A minibinder against a Micrococcales monooxygenase family protein

The target is an antibiotic biosynthesis monooxygenase family protein from Micrococcales.

Target sequence: MSVLEVAQLTIRDGNQSAFEADFANAHRYVQEAEGHLSSELRKSTDTDTNYVFLVEWQRLEDHIEVFAASPEFAAFQSVIGPHLAGEPSVEHYEKI

Starting binder: DELAYILRARDYFRRNPEALPSFISARQFDRFARSAARFLERAERRGDPRRVRKVFEAFRVMIANLARHARRPLPAWLARQ

In silico complex, binder last:
């Protein structure tokens, strides 16, 4: 049914503040997506460069097919991408 | 016009993939540009000018960020508007 996207992000060391500011300005592109239910960004308490972006989607396809192809995702990625140290690790979870 | 700009940008990066910053590949950019064109055309067919503006604004945000991080300066018609 609904799914939780868990995206683990590693930010280039020294970019954390700029990333957080840019994320705050770009978060709307995800929030406006069809099928978006909720989302939040959290910073790791263990590793200063690590964050997790948690997004609840009405359907998996809303994320991996519709949003992933959208101009809004392209905009979001263009704002966030410069801060990333590597590719995000992404998994999806459903309620049991 | 907005569609012409999207298609011209697509053509430019097909011919100049080395200008793209490291966070986006030529294949990925091409996919985004094709999709933006399709989203814009669909919004036009439906008579939805708000959606047309939102699609194009999102595309322009992407282009602005590509220009900011480009591996070489982009042509003026692409970098400003």
């Amino acid at each position: 049914m609904s799914v939780l996207e868990v995206a683990q992000l590693t930010i280039r060391d020294g970019n954390q503040s700029a990333f957080e500011a840019d994320f705050a300005n770009a978060h709307r592109y995800v929030q406006e997506a069809e099928g978006h239910l909720s989302s939040e960004l959290r910073k790791s308490t263990d590793t200063d460069t690590n964050y997790v972006f948690l997004v609840e989607w009405q359907r998996l396809e809303d994320h991996i097919e519709v949003f992933a192809a959208s101009p809004e995702f392209a905009a979001f990625q263009s704002v966030i991408g410069p801060h990333l140290a590597g590719e995000p690790s992404v998994e999806h979870y459903e309620k049991i | 016009d907005e569609l012409a700009y999207i298609l011209r940008a697509r053509d430019y990066f097909r011919r100049n993939p080395e200008a793209l910053p490291s966070f986006i590949s030529a294949r990925q950019f091409d996919r985004f540009a094709r999709s933006a064109a399709r989203f814009l055309e669909r919004a036009e067919r439906r008579g939805d000018p708000r959606r047309v503006r939102k699609v194009f604004e999102a595309f322009r945000v992407m282009i602005a960020n590509l220009a900011r991080h480009a591996r070489r300066p982009l042509p003026a018609w692409l970098a400003r508007q």

All structures and outcomes here are computed, and only experiments could confirm them.

The first step is Phe23→Leu + Gln28→Glu + Asn65→Gln. The binder's loop residue Phe23 covers target Ser78, Gly81 and Pro82, its backbone hydrogen-bonding to Gln77. Gln28 in helix 2 grazes target Gln77, and Asn65 in helix 3 hydrogen-bonds to target Ser78. The variant scores far below the incumbent starting design. Leucine only brushes Pro82, glutamate makes no lasting contact, and both hydrogen bonds vanish, losses that probably add up.

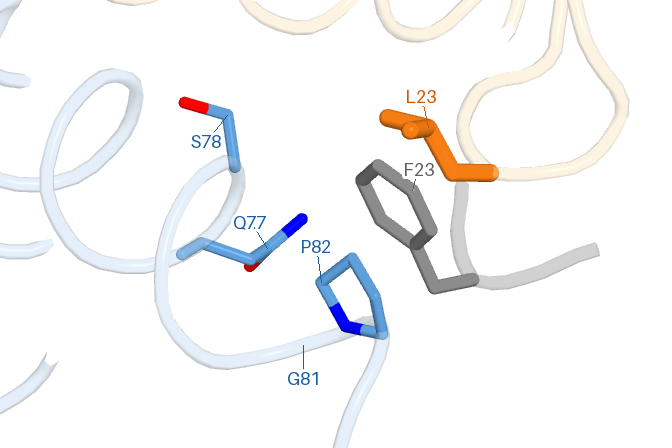
Phe23→Leu beside target Gln77, Ser78, Gly81 and Pro82, with the old side chain gray, the new orange and target residues blue. Only one of the repeated predictions is pictured each time, with dashes for its possible hydrogen bonds; the discussion ignores those that don't recur across predictions.

Phe32→Met + Arg51→Ala + Met62→Asn alters a helix 2 ring lying on target Phe73 and Ala74, plus helix 3's salt bridge to target Glu72 and packing against Ala74 and Ser78. It scores far below the incumbent. No reliable binding mode emerges, plausibly because a charge pair and nonpolar surface go together.

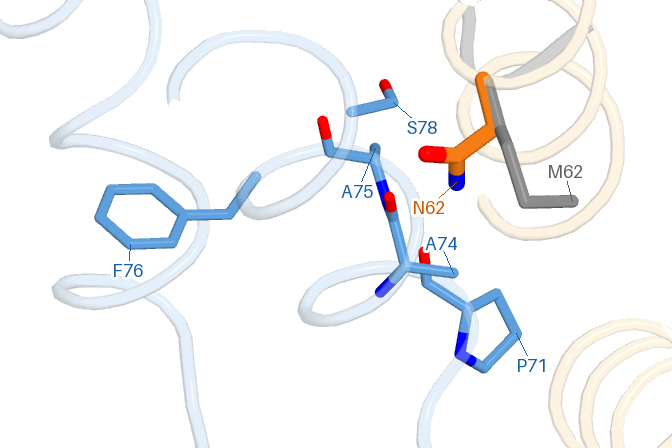
Met62→Asn, overlaid on the earlier pose, near target Ala74 and Ser78.

In Ile24→Ala + Val61→Ala, the loop isoleucine has no stable target contact, while the helix 3 valine rests on target Ala75. The result scores far lower. Its placement is uncertain; alanine may be too small to cover Ala75.

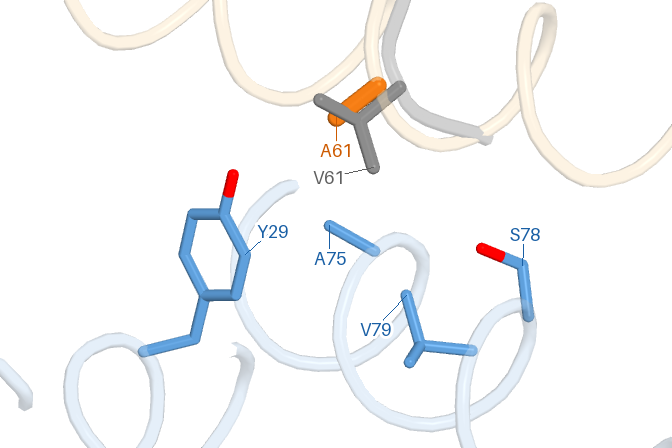
Val61→Ala near target Tyr29, Ala75 and Val79.

Ile24→Lys + Ala36→Arg changes the same loop residue and a helix 2 alanine skimming target Pro71. This scores far below the incumbent and finds no dependable fit. Long, charged side chains may suit neither site.

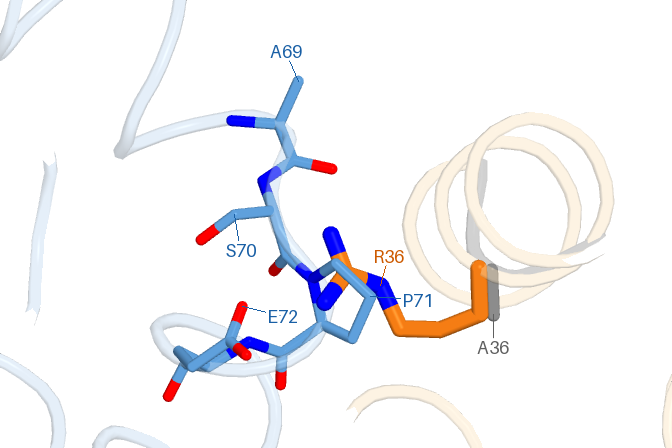
Ala36→Arg, overlaid on the earlier pose, near target Pro71.

Phe23→Ile + Ser35→Phe + His69→Tyr replaces both partners of target Pro82, in the loop and helix 3, and a helix 2 serine hydrogen-bonded to target Ala69's backbone. It scores far lower. Pro82 and Ala69 remain in contact, but hydrogen bonds to Ala69, Gln77 and Ser78 disappear, a likely cost.

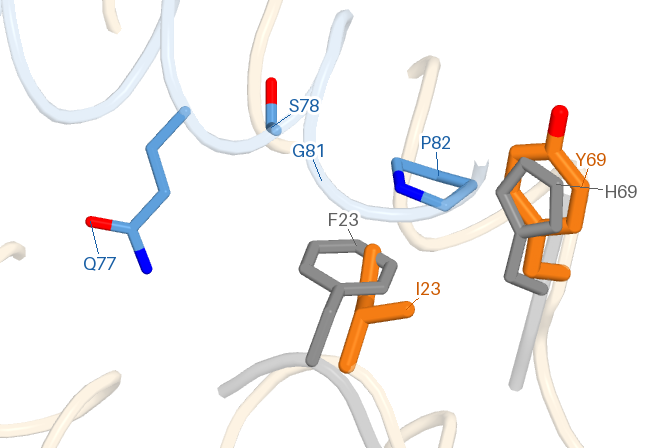
Phe23→Ile + His69→Tyr near target Gly81 and Pro82.

Arg51→Asn + Val61→Trp edits the partners of target Glu72 and Ala75, and scores far below the incumbent. The complex is poorly defined. Asparagine cannot form the salt bridge, and tryptophan may crowd the target helix.

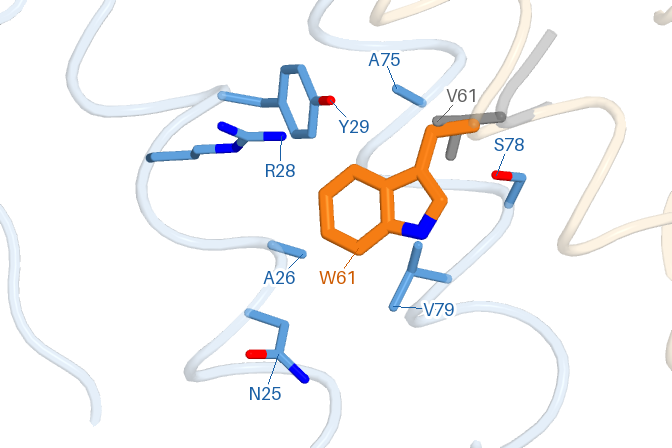
Val61→Trp near target Tyr29, Ala75 and Val79.

The next step, Gln28→Asn + Ser35→Asp + Ala58→Thr, involves the light touch on target Gln77, the bond to Ala69 and a helix 3 contact with Pro71. It scores far lower, with no clear docking. Aspartate may repel a backbone carbonyl, and branched threonine may need too much room.

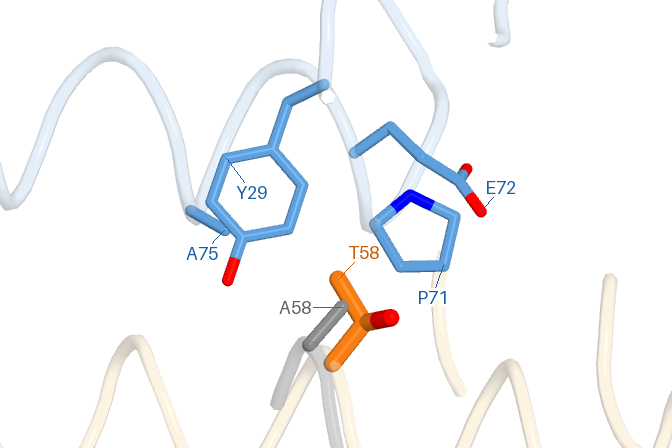
Ala58→Thr near target Pro71, Glu72 and Ala75.

Phe23→Tyr + Ser35→Thr adds a hydroxyl to the ring on target Gly81 and Pro82, and a methyl beside Ala69. The pair scores far below the incumbent. It cannot be placed reliably, suggesting that at least one site is sensitive to small additions.

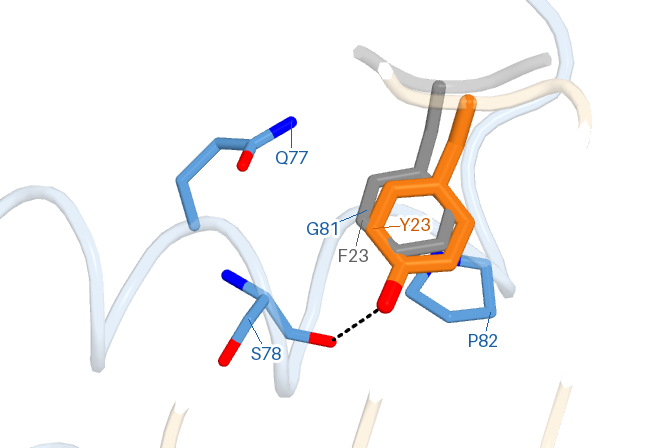
Phe23→Tyr near target Ser78, Gly81 and Pro82.

Phe23→Met + Gln28→Arg + Val55→Ala changes that ring, the neighbor of target Gln77 and a helix 3 valine on target Pro71. It scores far lower. Methionine retains only Pro82, arginine and alanine make glancing contacts, and the Ala69 hydrogen bond is lost. New packing around target Ala69, Pro71 and Glu72 apparently cannot compensate.

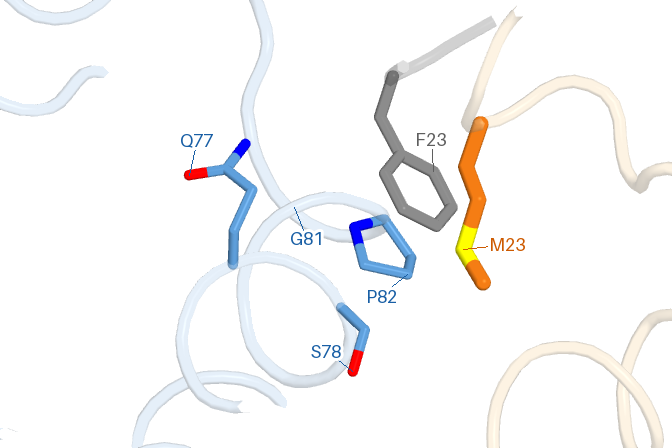
Phe23→Met near target Ser78, Gly81 and Pro82.

Phe32→Tyr + Phe39→His edits two helix 2 rings, the first on target Phe73 and Ala74, the second on Ser70 and Pro71. The variant scores above the incumbent and replaces it. Tyr32 keeps its packing and hydrogen-bonds to target Gln77, His39 retains Pro71, and binder Asn65 loses its hydrogen bond. Polar rings may suit this partly polar surface, though neither edit is tested alone.

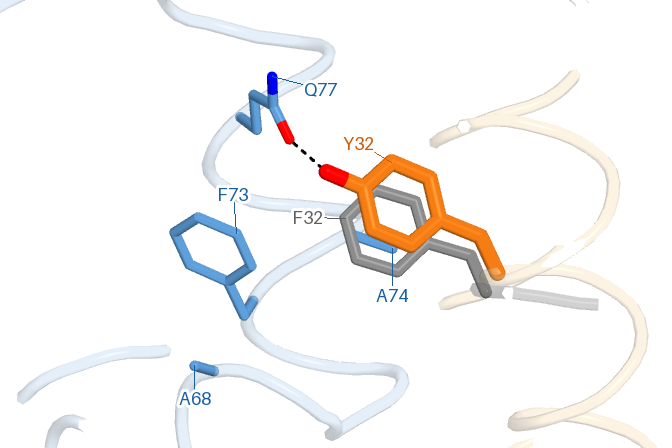
Phe32→Tyr near target Phe73, Ala74 and Gln77.

Along helix 3, Lys54→Arg + Ala58→Ser + Val61→Ser changes a lysine grazing target Glu32 and Glu72, and the contacts with Pro71 and Ala75. It scores far below the new incumbent and has no settled orientation. Burying hydroxyls against nonpolar residues is probably costly.

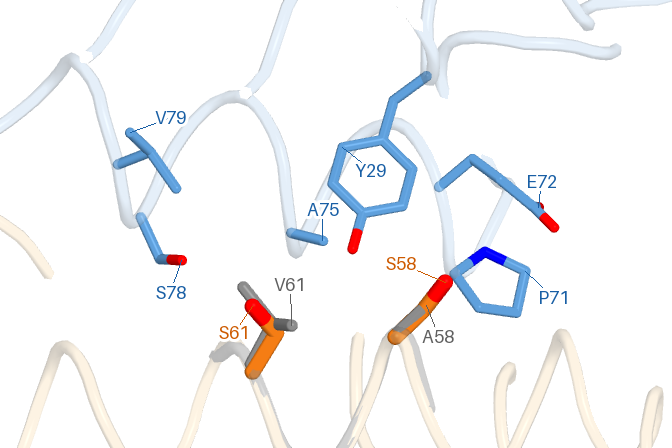
Ala58→Ser + Val61→Ser, overlaid on the earlier pose, near target Pro71 and Ala75.

Met62→Phe + Leu74→Ala replaces a methionine now resting on target Ser78 and a loop leucine without lasting target contact. This scores below the incumbent. Phe62 meets target Ala74 instead, and binder Asn65 regains its hydrogen bond, so the contacts do not explain the decline.

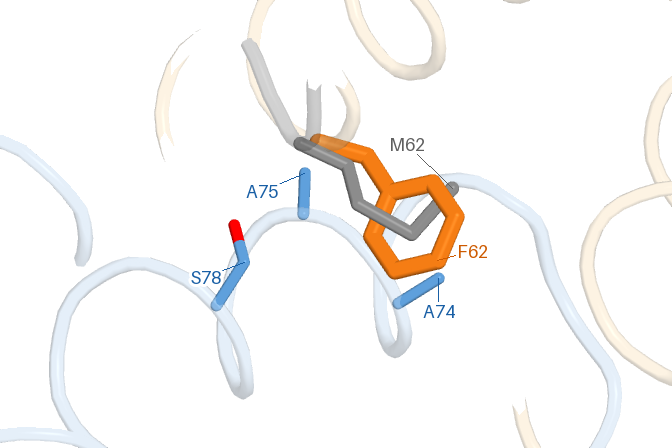
Met62→Phe near target Ala74, Ala75 and Ser78.

Ala58→Trp + Val61→Ala + Asn65→Met reshapes the face against target Pro71, Ala75, Ser78 and Val79. It scores far lower, without a credible docking. Tryptophan in an alanine's space may force the helices apart.

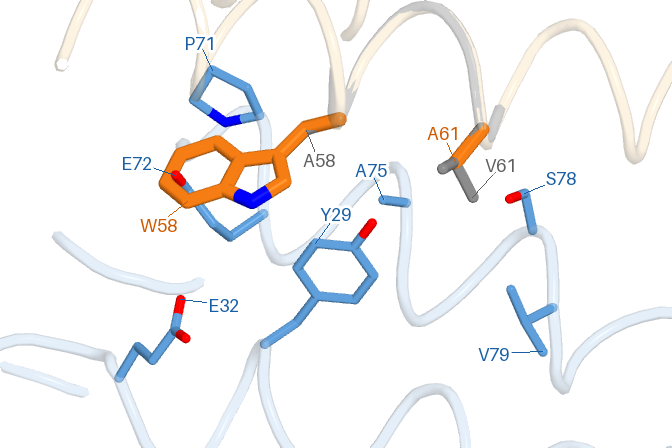
Ala58→Trp + Val61→Ala, overlaid on the earlier pose, near target Pro71 and Ala75.

Arg10→Lys + Ser35→Asn + Met62→Leu changes a helix 1 residue without steady target contact, the bond to target Ala69 and packing on Ser78. Scoring above the incumbent, it is carried forward whole. Lys10 stays unengaged, Asn35 lies against Ala69, and Leu62 brushes target Ala74 and Ser78. Binder His39 now hydrogen-bonds to Ala69's backbone and touches Ser70, while Asn65 bonds to Ser78 again. The gain may come from this resettling of neighbors.

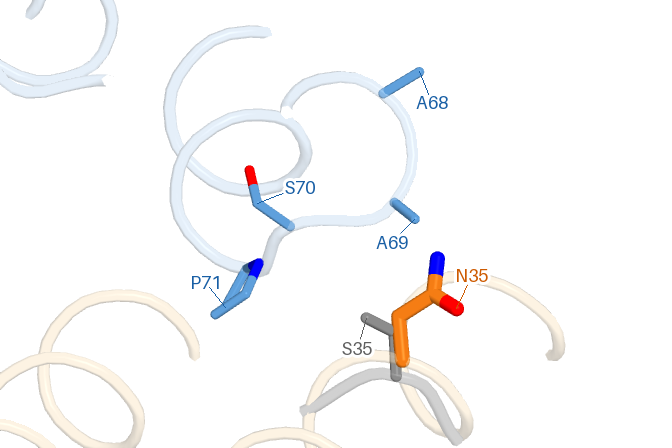
Ser35→Asn near target Ala69 and Ser70.

Phe23→Tyr + Tyr32→Trp + Leu62→Tyr enlarges the residues at target Pro82, Phe73 and Ser78, respectively. The variant scores far below the incumbent. Its position is unresolved, perhaps through crowding; both variants carrying Tyr23 share this result.

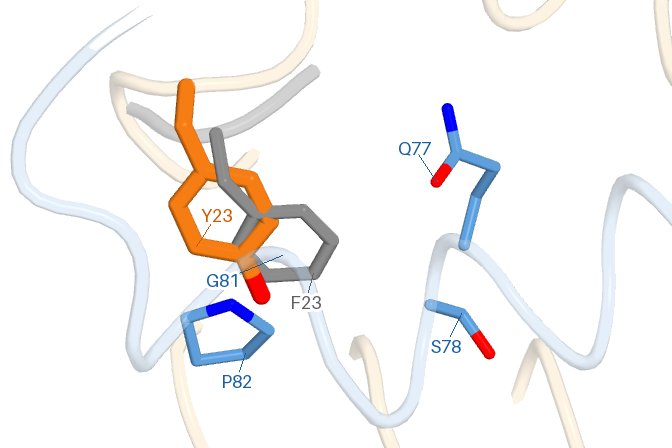
Phe23→Tyr, overlaid on the earlier pose, near target Gly81 and Pro82.

Asn35→Thr + Ala36→Pro alters the contact with target Ala69 and the slight touch on Pro71. It scores far lower. Yet threonine hydrogen-bonds to Ala69's backbone and both new residues meet Pro71. The contacts offer no explanation, but proline, lacking an amide hydrogen, may destabilize helix 2.

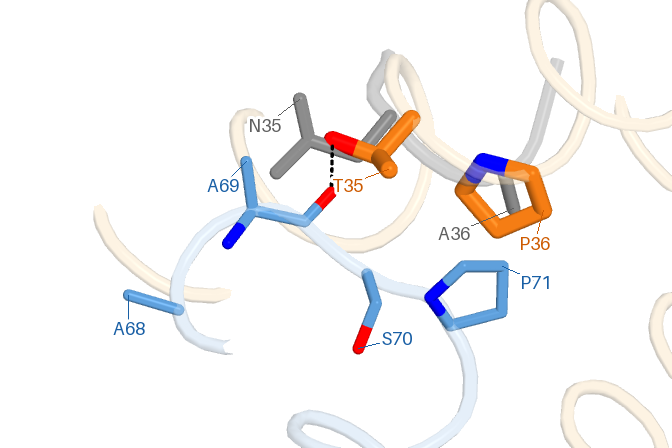
Asn35→Thr + Ala36→Pro near target Ala69, Ser70 and Pro71.

Phe23→Pro + Val55→Ile edits the ring spanning target Ser78, Gly81 and Pro82, and the valine on Pro71. The result scores below the incumbent. Isoleucine keeps Pro71, but proline reaches only Gly81, and binder His39 and Asn65 lose their hydrogen bonds. These losses seem to outweigh new contacts between Val61 and target Tyr29 and, through a salt bridge, Arg68 and target Asp22.

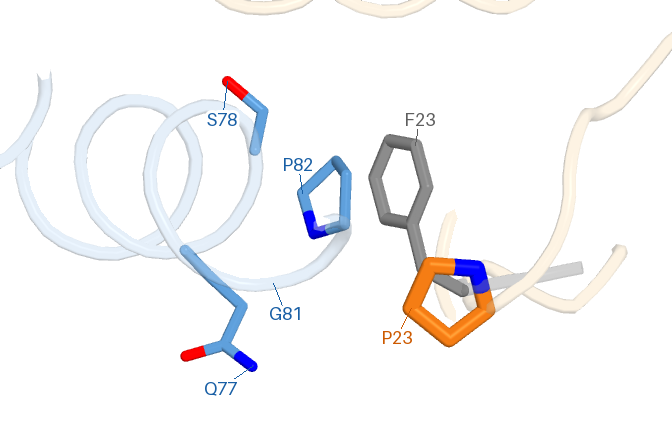
Phe23→Pro near target Ser78, Gly81 and Pro82.

Ala58→Arg + Asn65→His changes the alanine on target Pro71 and the amide bonded to Ser78. It scores far lower, leaving the binding mode uncertain. Every replacement tried at 58 is larger than alanine, consistent with limited room, although none comes alone.

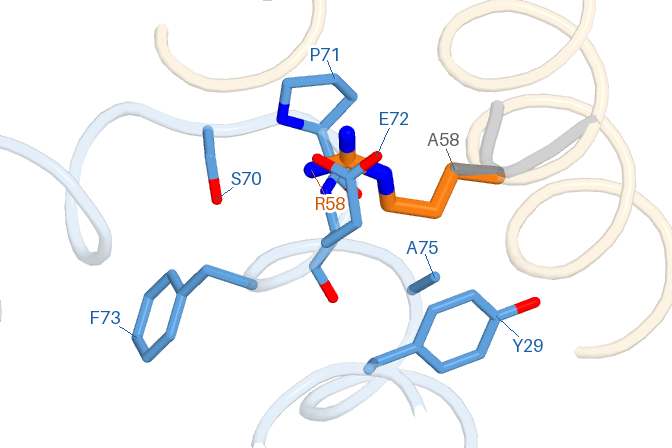
Ala58→Arg, overlaid on the earlier pose, near target Pro71 and Glu72.

Leu62→Asp + Asn65→Gly replaces the leucine skimming target Ala74 and Ser78, and the same amide. This scores far below the incumbent, with no trustworthy fit. Aspartate may bury a charge, while glycine gives up the side-chain hydrogen bond and may loosen helix 3.

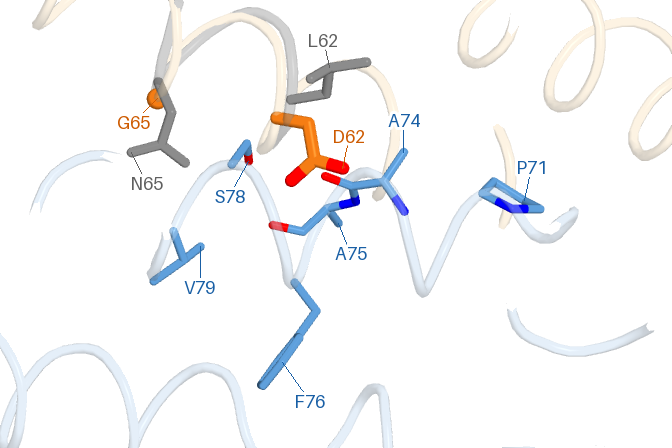
Leu62→Asp + Asn65→Gly, overlaid on the earlier pose, near target Ala74, Ser78 and Val79.

The best design overall carries Arg10→Lys + Phe32→Tyr + Ser35→Asn + Phe39→His + Met62→Leu. It scores above the start, and its interface is predicted with confidence, though the earlier hydrogen bonds to target Gln77 are absent.

Final binder: DELAYILRAKDYFRRNPEALPSFISARQFDRYARNAARHLERAERRGDPRRVRKVFEAFRVLIANLARHARRPLPAWLARQ

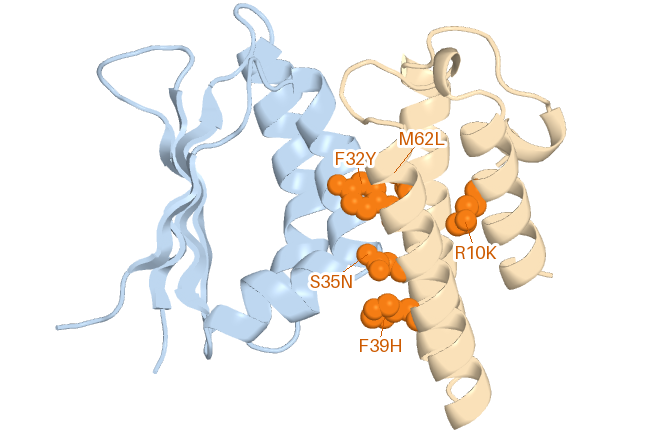
The final complex, with the target pale blue, the binder pale orange and side chains that differ from the start as orange spheres.

The predictions favor a binder that closely follows the target from Ala69 to Pro82. Rings cover much of it: Phe23 on target Ser78, Gly81 and Pro82, Tyr32 on target Phe73 and Ala74, and His39 on target Ser70 and Pro71. Compact nonpolar residues fill the middle, with Val55 and Ala58 on target Pro71, Val61 on target Ala75, and Leu62 nearby. Polar links run from His39 to target Ala69's backbone, Arg51 to target Glu72, and Asn65 to target Ser78, while the binder's Asn35 and His69 cover the two ends.

Because edits always come in groups, lessons about single positions remain inferences. The predictions disfavor replacing Phe23, enlarging Ala58, changing the size or polarity of Val61, removing the Arg51 charge or Asn65 amide, and putting proline or glycine into the contacting helices.